Fitting a Nanobody to the Strands of Ribosomal Protein uS17

The bacterial small ribosomal subunit protein uS17 presents an awkward surface to a binder. Its strands set lysine and arginine beside methionine and aromatic side chains, so a partner must accommodate positive charge, cover nonpolar patches and satisfy exposed backbone groups, all in a small area.

The target sequence is: MAEPNPPHSQIPPPVPAAYTRGSRKTRTGEVISSSMNKTIVVRTVTRVPHPKFGKIVSQMKKFYVHDEANKAKTGDTVRIMETRPLSKLKRWRLVEIIQK

The starting nanobody sequence is: QVQLVESGGGLAKPGGSLRLSCVATGTIISLYNMGWYRQAPGKDRELVAEILRSGTLVYADSVKGRFTISRDDAKNAVYLQMSDLKSEDTAVYYCNIDNLDGDEPPYDPFEYWGQGTRVTVSS

Predicted structure:
């Protein structure tokens, strides 16, 4: 398990750069569909402490991800990055295929 | 306990039509995203069509203009109207329901799948 998040909540600093509009989140997940043109469906599973009980729980999320070159295929592990909204659904883009 | 029961699969000729139905019990479908995936022999499961709780429709590129997903809240059911069927549409079709959309990770993730209904399109 990676170390806990920095304790930014103890003495809250000024808004960090990661909080600003220019910061972009990244995620790693598995492609669960590549049946759309320039769009893949990616599922992520993240293990985090429950905010109330502290136990580690799994969080699951599904993203509609822009894949301009149609590179990724179902089953690939990919890295995705938050981007400006490309449509109602697409706010993420493919950065790299980590594992095929 | 949530259950999804697909029906309406079968044998069709190229150019034909089928209507798949998925009836849900144990939940109210209007609160969730519902959709259809399919798995052809020897291939990975892929998204076919989805109707999000927001009303947004998603279709695989290969089925746009031929397939229509719809929802009937009174019957607690989702449908896939398939027209102009092609041999590449041959697959087992699975209904699914989830709440995994949006930007915030859900602490109470909800995802269920049906058992599948087979569609065969033979020339």
């Amino acid at each position: 398990m990676a170390e806990p998040n920095p304790p930014h909540s103890q003495i809250p600093p000024p808004v960090p750069a990661a909080y600003t509009r220019g910061s972009r989140k990244t995620r790693t997940g598995e492609v669960i569909s590549s049946s759309m043109n320039k769009t893949i469906v990616v599922r992520t599973v993240t293990r985090v402490p429950h905010p109330k009980f502290g136990k580690i729980v799994s969080q699951m999320k599904k993203f509609y991800v822009h894949d301009e070159a149609n590179k990724a295929k179902t089953g690939d592990t990919v890295r995705i990055m938050e981007t400006r909204p490309l449509s109602k659904l697409k706010r993420w883009r493919l950065v790299e295929i980590i594992q095929k | 306990q949530v259950q999804l029961v697909e029906s309406g699969g079968g044998l069709a000729k190229p150019g034909g039509s089928l209507r798949l139905s998925c009836v849900a019990t144990g939940t109210i479908i209007s609160l969730y995203n519902m959709g259809w995936y399919r798995q052809a022999p020897g291939k990975d499961r892929e998204l076919v069509a989805e109707i999000l709780r927001s009303g947004t429709l998603v279709y695989a590129d290969s089925v746009k203009g031929r397939f229509t997903i719809s929802r009937d809240d009174a019957k607690n059911a989702v449908y896939l109207q398939m027209s102009d069927l092609k041999s590449e549409d041959t697959a087992v079709y699975y209904c699914n329901i989830d709440n995994l959309d949006g930007d915030e990770p859900p602490y109470d993730p909800f995802e269920y799948w049906g058992q599948g209904t087979r569609v065969t399109v033979s020339s």

Residues are numbered sequentially along each chain, without an antibody numbering scheme. All structures and outcomes here come from computation, and none has been measured.

At the start, the binder's framework rests against target S33, S35, M36, N37 and T74. Its CDR2 loop meets target M36, K62, Y64 and L89, while CDR3 runs along the target strand from Q59 to K62. In each round, a script makes replacements in the binder, and the variant is compared with the incumbent, the best design so far.

The first round makes L100T/G102T/D103S in CDR3. L100 packs against target M60, K61 and K62 and shares a backbone hydrogen bond with K62. The backbone of G102 bonds to target K61, which D103 only grazes. The variant is predicted to be a much weaker binder than the incumbent, and no reliable pose emerges. Threonine is shorter and more polar than leucine, so lost packing is one possible cause.

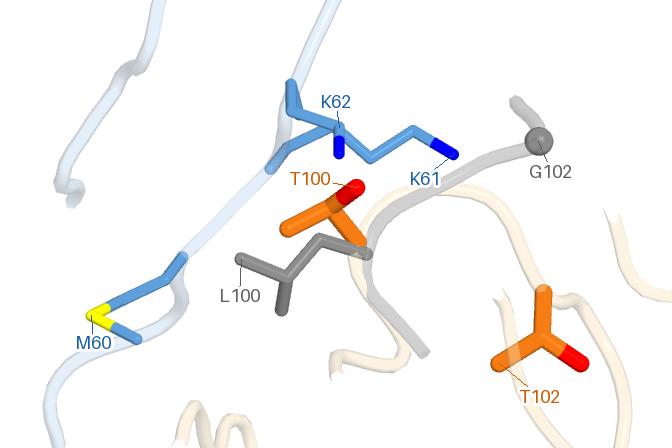
L100T/G102T overlaid on the earlier pose near target M60, K61 and K62, with old side chains gray, new ones orange and target residues blue. In every panel, a dashed line is a polar contact in that particular model; the text goes by what most predictions agree on, which may be fewer bonds.

Next comes P105Q/E111Y. P105 lies against target Q59, and E111 forms a salt bridge with target R43. Affinity is estimated to be far lower than the incumbent's, with no convincing placement on the target. Losing either the charge pair or proline's restraint on the loop could be responsible.

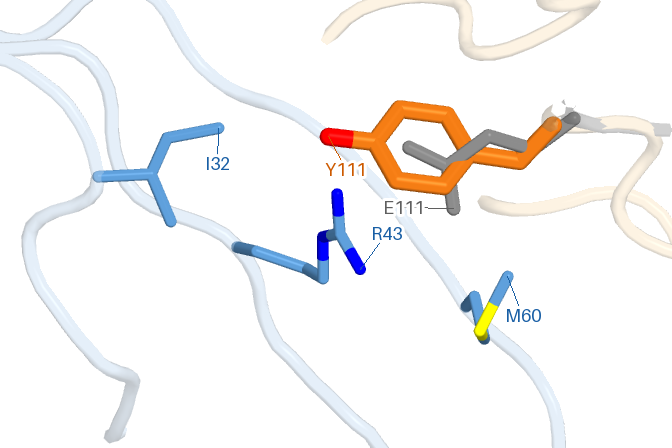
E111Y overlaid on the earlier pose, with target I32, R43 and M60.

E104D/E111D shortens two acidic side chains. E104 brushes target K61, while E111 pairs with target R43. In the model, the change appears severely detrimental to binding, and the pose is uncertain. Since charge is conserved, reach may matter, particularly at 111, where the salt bridge lies.

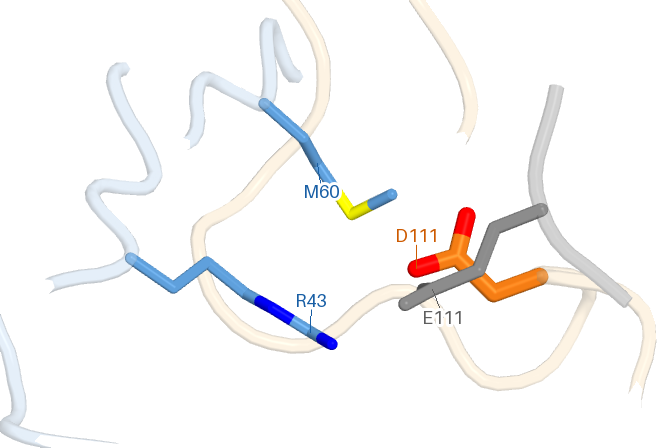
E111D overlaid on the earlier pose, with target R43 and M60.

The fourth round tries G102Y/P106H. G102 bonds through its backbone to target K61, and P106 lightly touches target Q59 and M60. Binding holds about steady, according to the model, and the incumbent stays. Y102 only skims target K61 and K62, H106 skims Q59, and binder P105 loses its packing on Q59. The new rings seem to fit without finding much to grip.

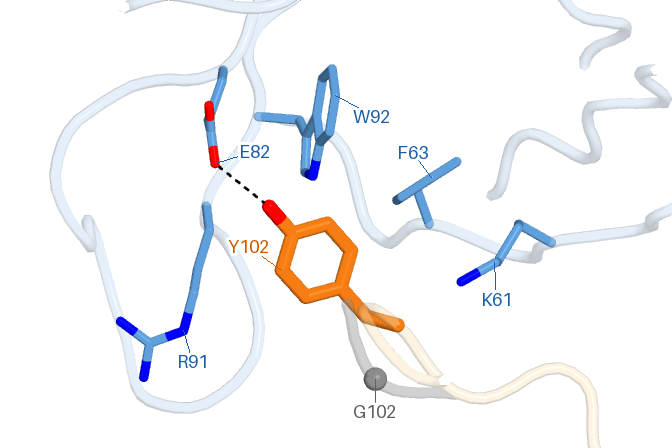
G102Y with target K61, F63, E82, R91 and W92.

In D101F/Y107P, the outgoing aspartate has a backbone hydrogen bond to target K61, and the tyrosine packs on target P51 and Q59. The model expects binding to rise, and this variant becomes the incumbent. F101 now packs on target Y64, while P107 has no lasting contact. An aromatic pairing plausibly outweighs what is lost, although proline may also help by shaping the loop.

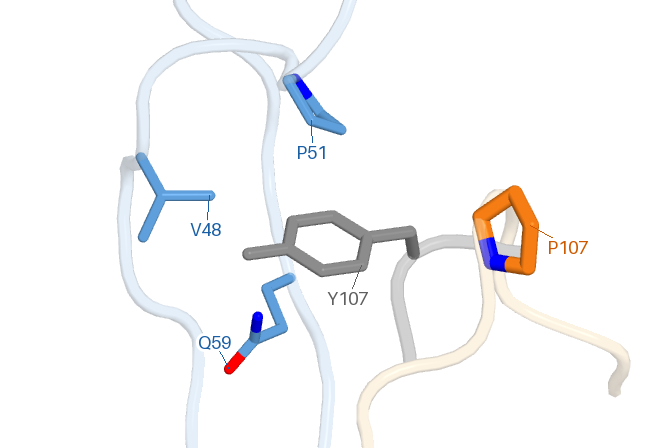
Y107P with target V48, P51 and Q59.

Round six introduces T56R/G102K/P109S. T56 in CDR2 hydrogen bonds to target K88 and packs on L89, G102 now just grazes target K61, and P109 rests on target M60. The predicted result is a far weaker binder with no dependable pose. Adding positive charge near target lysines may be unfavorable, but this round cannot separate the replacements.

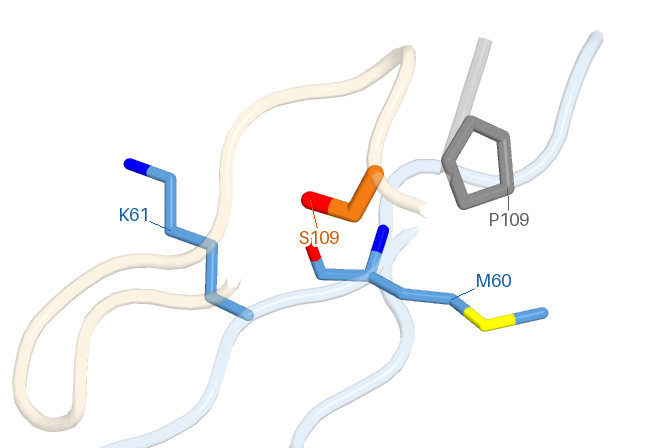
P109S overlaid on the earlier pose, with target M60 and K61.

L100I/E111S alters the leucine lying along target M60 to K62 and the glutamate paired with target R43. Estimated affinity falls far below the incumbent's, and the complex is poorly defined. Isoleucine remains hydrophobic but branches closer to the backbone, and serine carries no charge, so either shape or electrostatics could explain the loss.

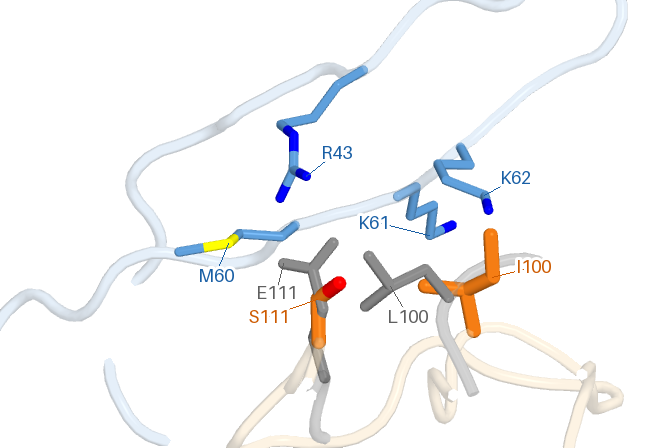
L100I/E111S overlaid on the earlier pose, with target R43, M60, K61 and K62.

The eighth round makes N96A/L100E/F101Y. N96 has marginal contact with target K62, L100 packs along M60 to K62, and F101 sits on target Y64. The combination appears highly damaging to predicted binding and yields no trustworthy pose. Glutamate might seem a natural partner for lysines, but position 100 probably needs to cover their hydrocarbon stems and the neighboring methionine.

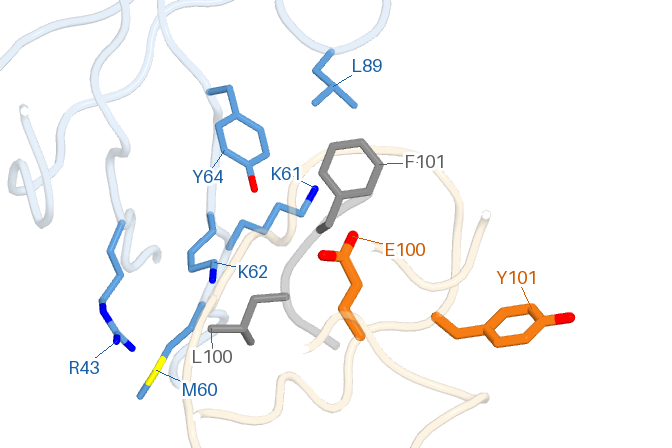
L100E/F101Y overlaid on the earlier pose, with target R43, M60, K61, K62, Y64 and L89.

D98Y/G102A/D103G follows. D98 forms a salt bridge with target K62, while G102 and D103 sit at the fringe of target K61. Binding drops sharply in the model, which settles on no clear pose. A bulky ring at 98 could crowd the interface, or moving the glycine could change how the loop bends.

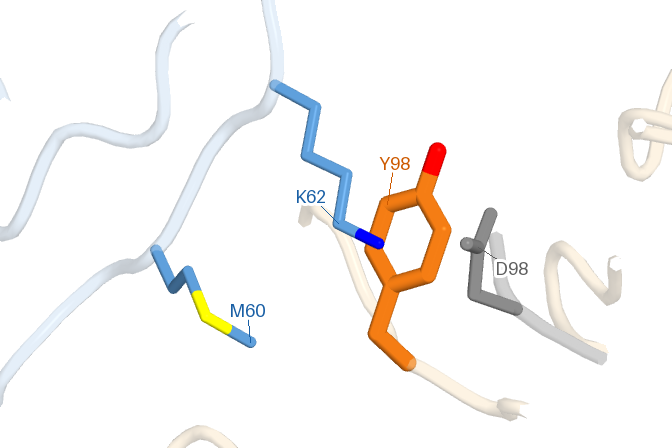
D98Y with target M60 and K62.

Round ten makes L57T/V58A in CDR2. L57 has no persistent target contact, whereas V58 packs on target M36 and Y64. The model expects binding to fall steeply and cannot place the variant with confidence. A smaller side chain at 58 might loosen packing, or L57 might support the binder's own structure.

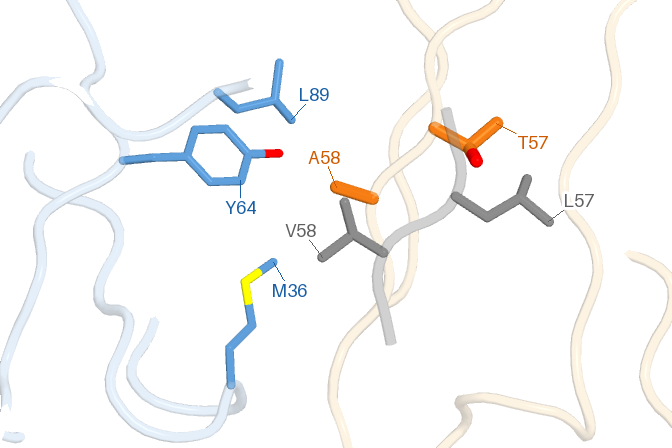
L57T/V58A with target M36, Y64 and L89.

The next replacements are E50D/E104D/P106S. Binder E50 forms a salt bridge with target K62 and a hydrogen bond with Y64, while E104 and P106 make no regular contact. The variant is predicted to be a stronger binder and takes over as incumbent. D50 keeps the bond to Y64 but gives up the salt bridge. The backbone of D104 bonds to target K61, S106 brushes target Q59 to K61, and F101 gains packing on target V41. CDR3 seems to settle more closely, though no single replacement can be credited. The presence of E104D here makes E111D the likelier culprit in round three.

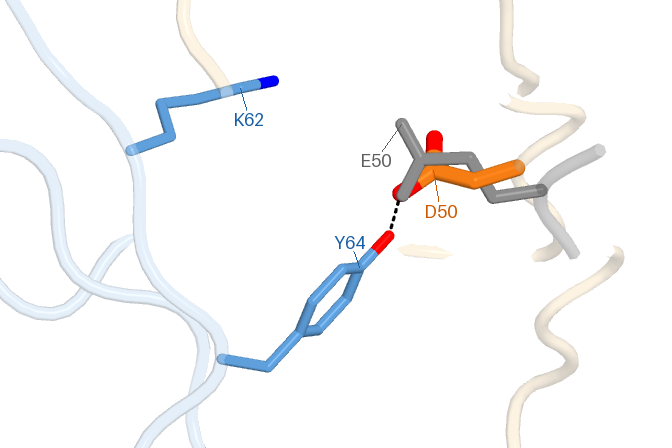
E50D with target K62 and Y64.

L57T/V58A is now applied to this incumbent, in which L57 again lacks a stable contact and V58 lies on target M36 and Y64. Its affinity is estimated to be much lower, again without a reliable pose. The penalty thus recurs in a second background, but which replacement causes it remains open.

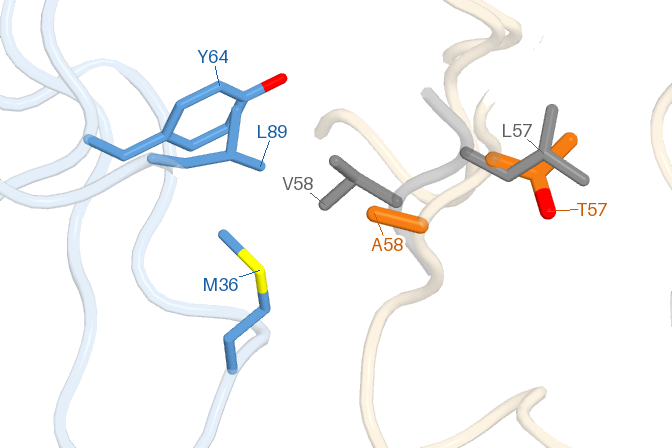
L57T/V58A overlaid on the earlier pose, with target M36, Y64 and L89.

Round thirteen makes T56R/P109S. T56 bonds to target K88 and packs on L89, and P109 lies on target M60. The pair appears roughly neutral for predicted binding, so the incumbent remains. R56 packs on K88 and L89 but brings like charges together. S109 keeps the M60 packing and adds a hydrogen bond to its backbone, while the backbone of S106 gains one to target Q59. Gains and costs may cancel. This tolerance casts suspicion on G102K in round six, although the background differs.

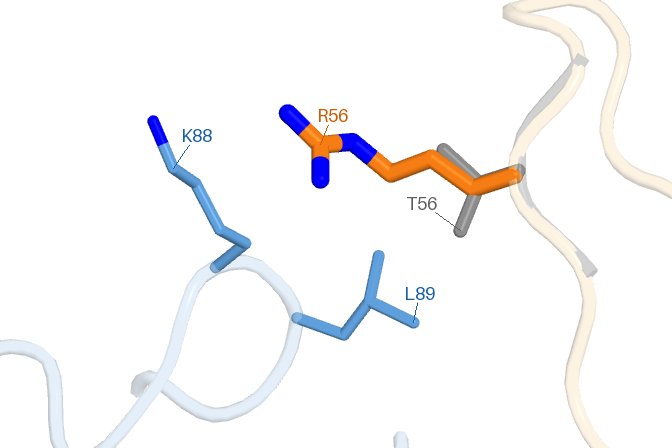
T56R with target K88 and L89.

T56R/D98N/G102K changes the threonine beside target K88 and L89, the aspartate paired with target K62, and the glycine whose backbone again bonds to target K61. Modelled binding drops a long way, and no firm pose is found. Both variants carrying G102K have fared poorly, whereas the one with G102Y held level, suggesting that charge is more troublesome there than size.

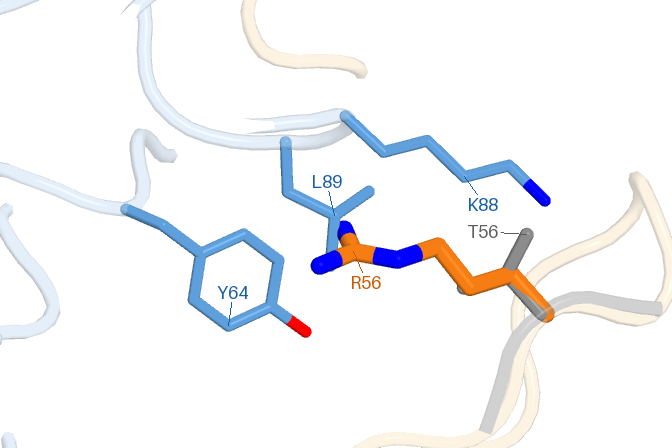
T56R overlaid on the earlier pose, with target Y64, K88 and L89.

Then comes F101S/D104K. F101 packs on target V41, K62, F63 and Y64, and the backbone of D104 bonds to target K61. The model expects a large fall in binding. S101 barely reaches K62, while K104 keeps the backbone bond and binder D50 gains a salt bridge with K62. That ion pair seems a poor substitute for the ring's packing, though placing a lysine near K61 may add to the cost.

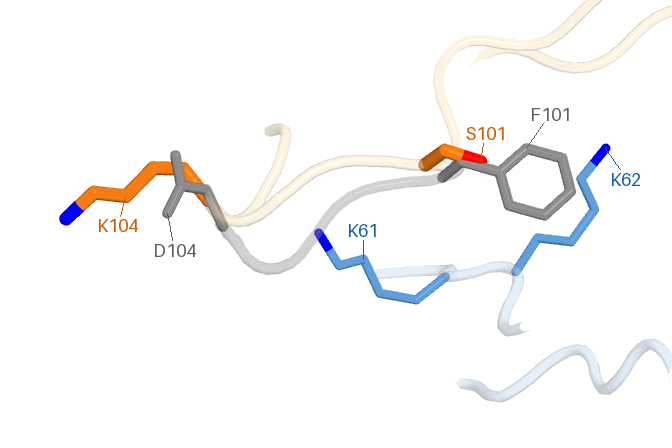
F101S/D104K with target K61 and K62, the old binder overlaid on the new pose.

Round sixteen combines V58A/D98N/P109S. V58 rests on target M36 and Y64, D98 pairs with target K62, and P109 rests on target M60. The prediction is for a stronger binder, which becomes the incumbent. A58 retains both packing partners, and S109 packs on M60 and bonds to its backbone. N98 hardly touches K62, which now forms a salt bridge with binder E111. The backbones of P105 and S106 gain bonds to target Q59, while binder D61 loses one to the backbone of target N37. Better hydrogen bonding along the strand probably contributes to the gain. With V58A and D98N both accommodated here, L57T and G102K become the stronger suspects for earlier losses.

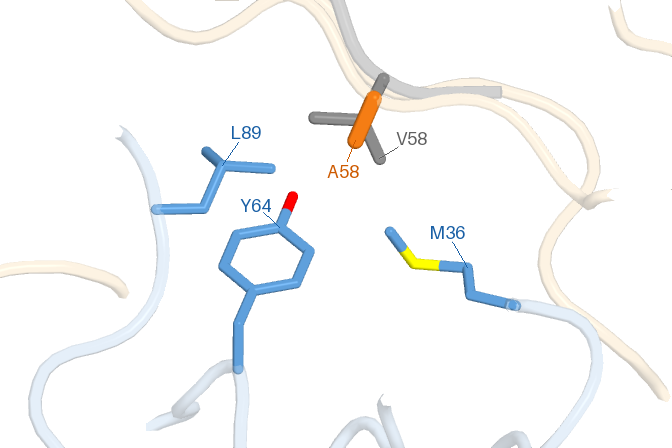
V58A with target M36, Y64 and L89.

F101Q/P105Y/S109E replaces the ring on target K62, F63 and Y64, the proline whose backbone bonds to target Q59, and the serine bonded to target M60. Estimated affinity is far below the incumbent's, and the pose is unresolved. Lost aromatic packing, a looser loop and a charge beside methionine are all plausible causes.

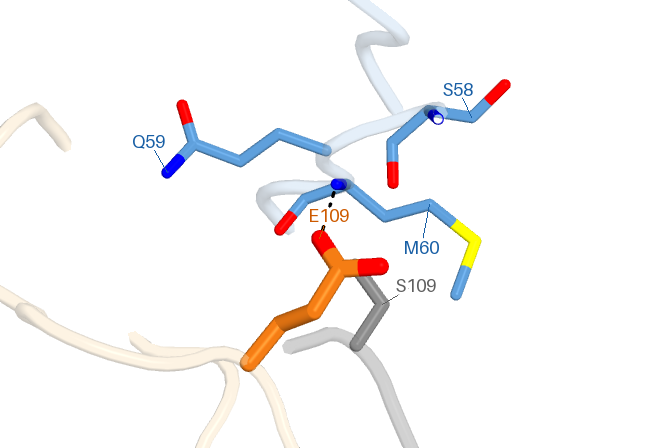
S109E with target S58, Q59 and M60.

L100Q/F101L changes the neighboring side chains that together cover target M60 through Y64. It appears strongly detrimental to computed binding, leaving no credible pose. Glutamine adds polarity and leucine lacks a flat aromatic face, so both may fit this patch less well.

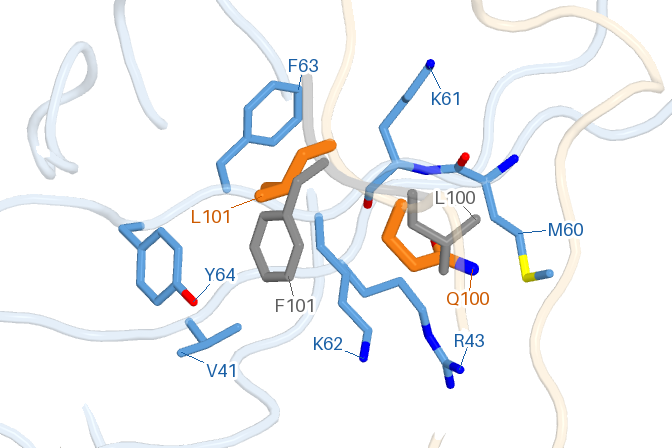
L100Q/F101L overlaid on the earlier pose, with target V41, R43 and M60 through Y64.

Round nineteen makes L100N/S109D. L100 lies along target M60 to K62, and S109 packs on M60 and bonds to its backbone. Binding drops heavily in the model, with no secure placement. Asparagine offers less nonpolar surface than leucine, and aspartate cannot donate a hydrogen bond as serine does, so the hold on M60 may weaken at both positions.

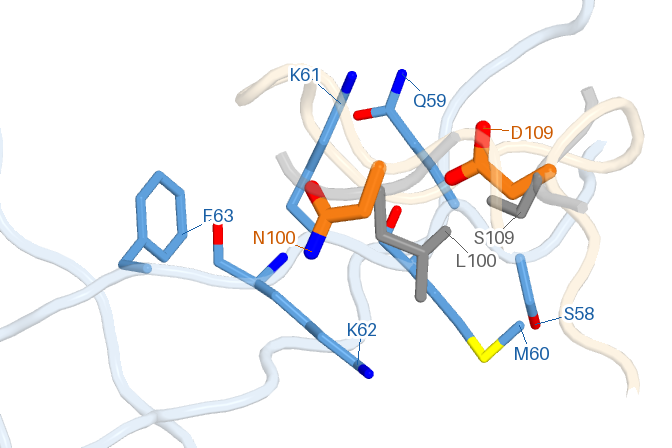
L100N/S109D overlaid on the earlier pose, with target S58 through F63.

The best design overall is the incumbent from round sixteen, carrying E50D/V58A/D98N/D101F/E104D/P106S/Y107P/P109S. It is predicted to bind far better than the starting nanobody, and its modelled interface is a confident one.

Its sequence is: QVQLVESGGGLAKPGGSLRLSCVATGTIISLYNMGWYRQAPGKDRELVADILRSGTLAYADSVKGRFTISRDDAKNAVYLQMSDLKSEDTAVYYCNINNLFGDDPSPDSFEYWGQGTRVTVSS

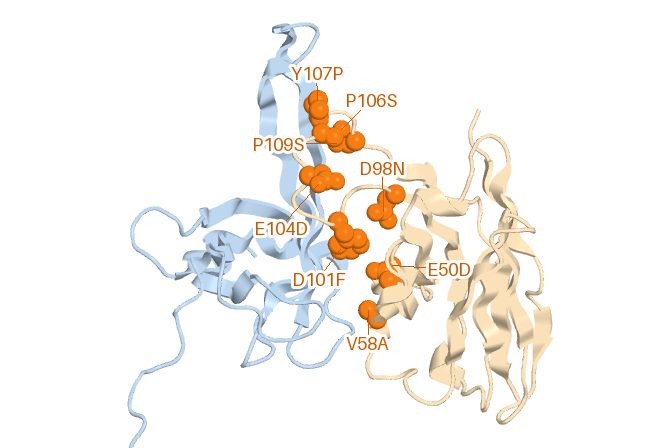
The final complex, with the target pale blue, the binder pale orange and side chains that differ from the start as orange spheres.

The predictions favor a binder that covers the target strand from Q59 to Y64 with nonpolar side chains and hydrogen bonds. At the center are leucine at binder position 100, against target M60 to K62, and phenylalanine at 101, against K62 to Y64. Every variant that replaces either does much worse, although always alongside other changes. Around them, the backbones of binder residues 104 to 106 bond to target K61 and Q59, serine at 109 bonds to M60, and binder P107 and D108 meet target H50. Aspartate at binder position 50 and alanine at 58 suffice beside target Y64, while framework residues L47 and D61 hold target S33 and S35 through backbone bonds.

Acidic groups seem useful only where they are well placed. The predictions favor keeping the long glutamate at binder position 111, which finally pairs with target K62, whereas the original salt bridges from 50 and 98 appear dispensable. With the caution that these replacements were never made alone, they argue against lysine at 102 or 104, acids at 109, polar side chains at 100 or 101, and replacing P105 or L57, even though the target contacts do not explain the apparent need for L57.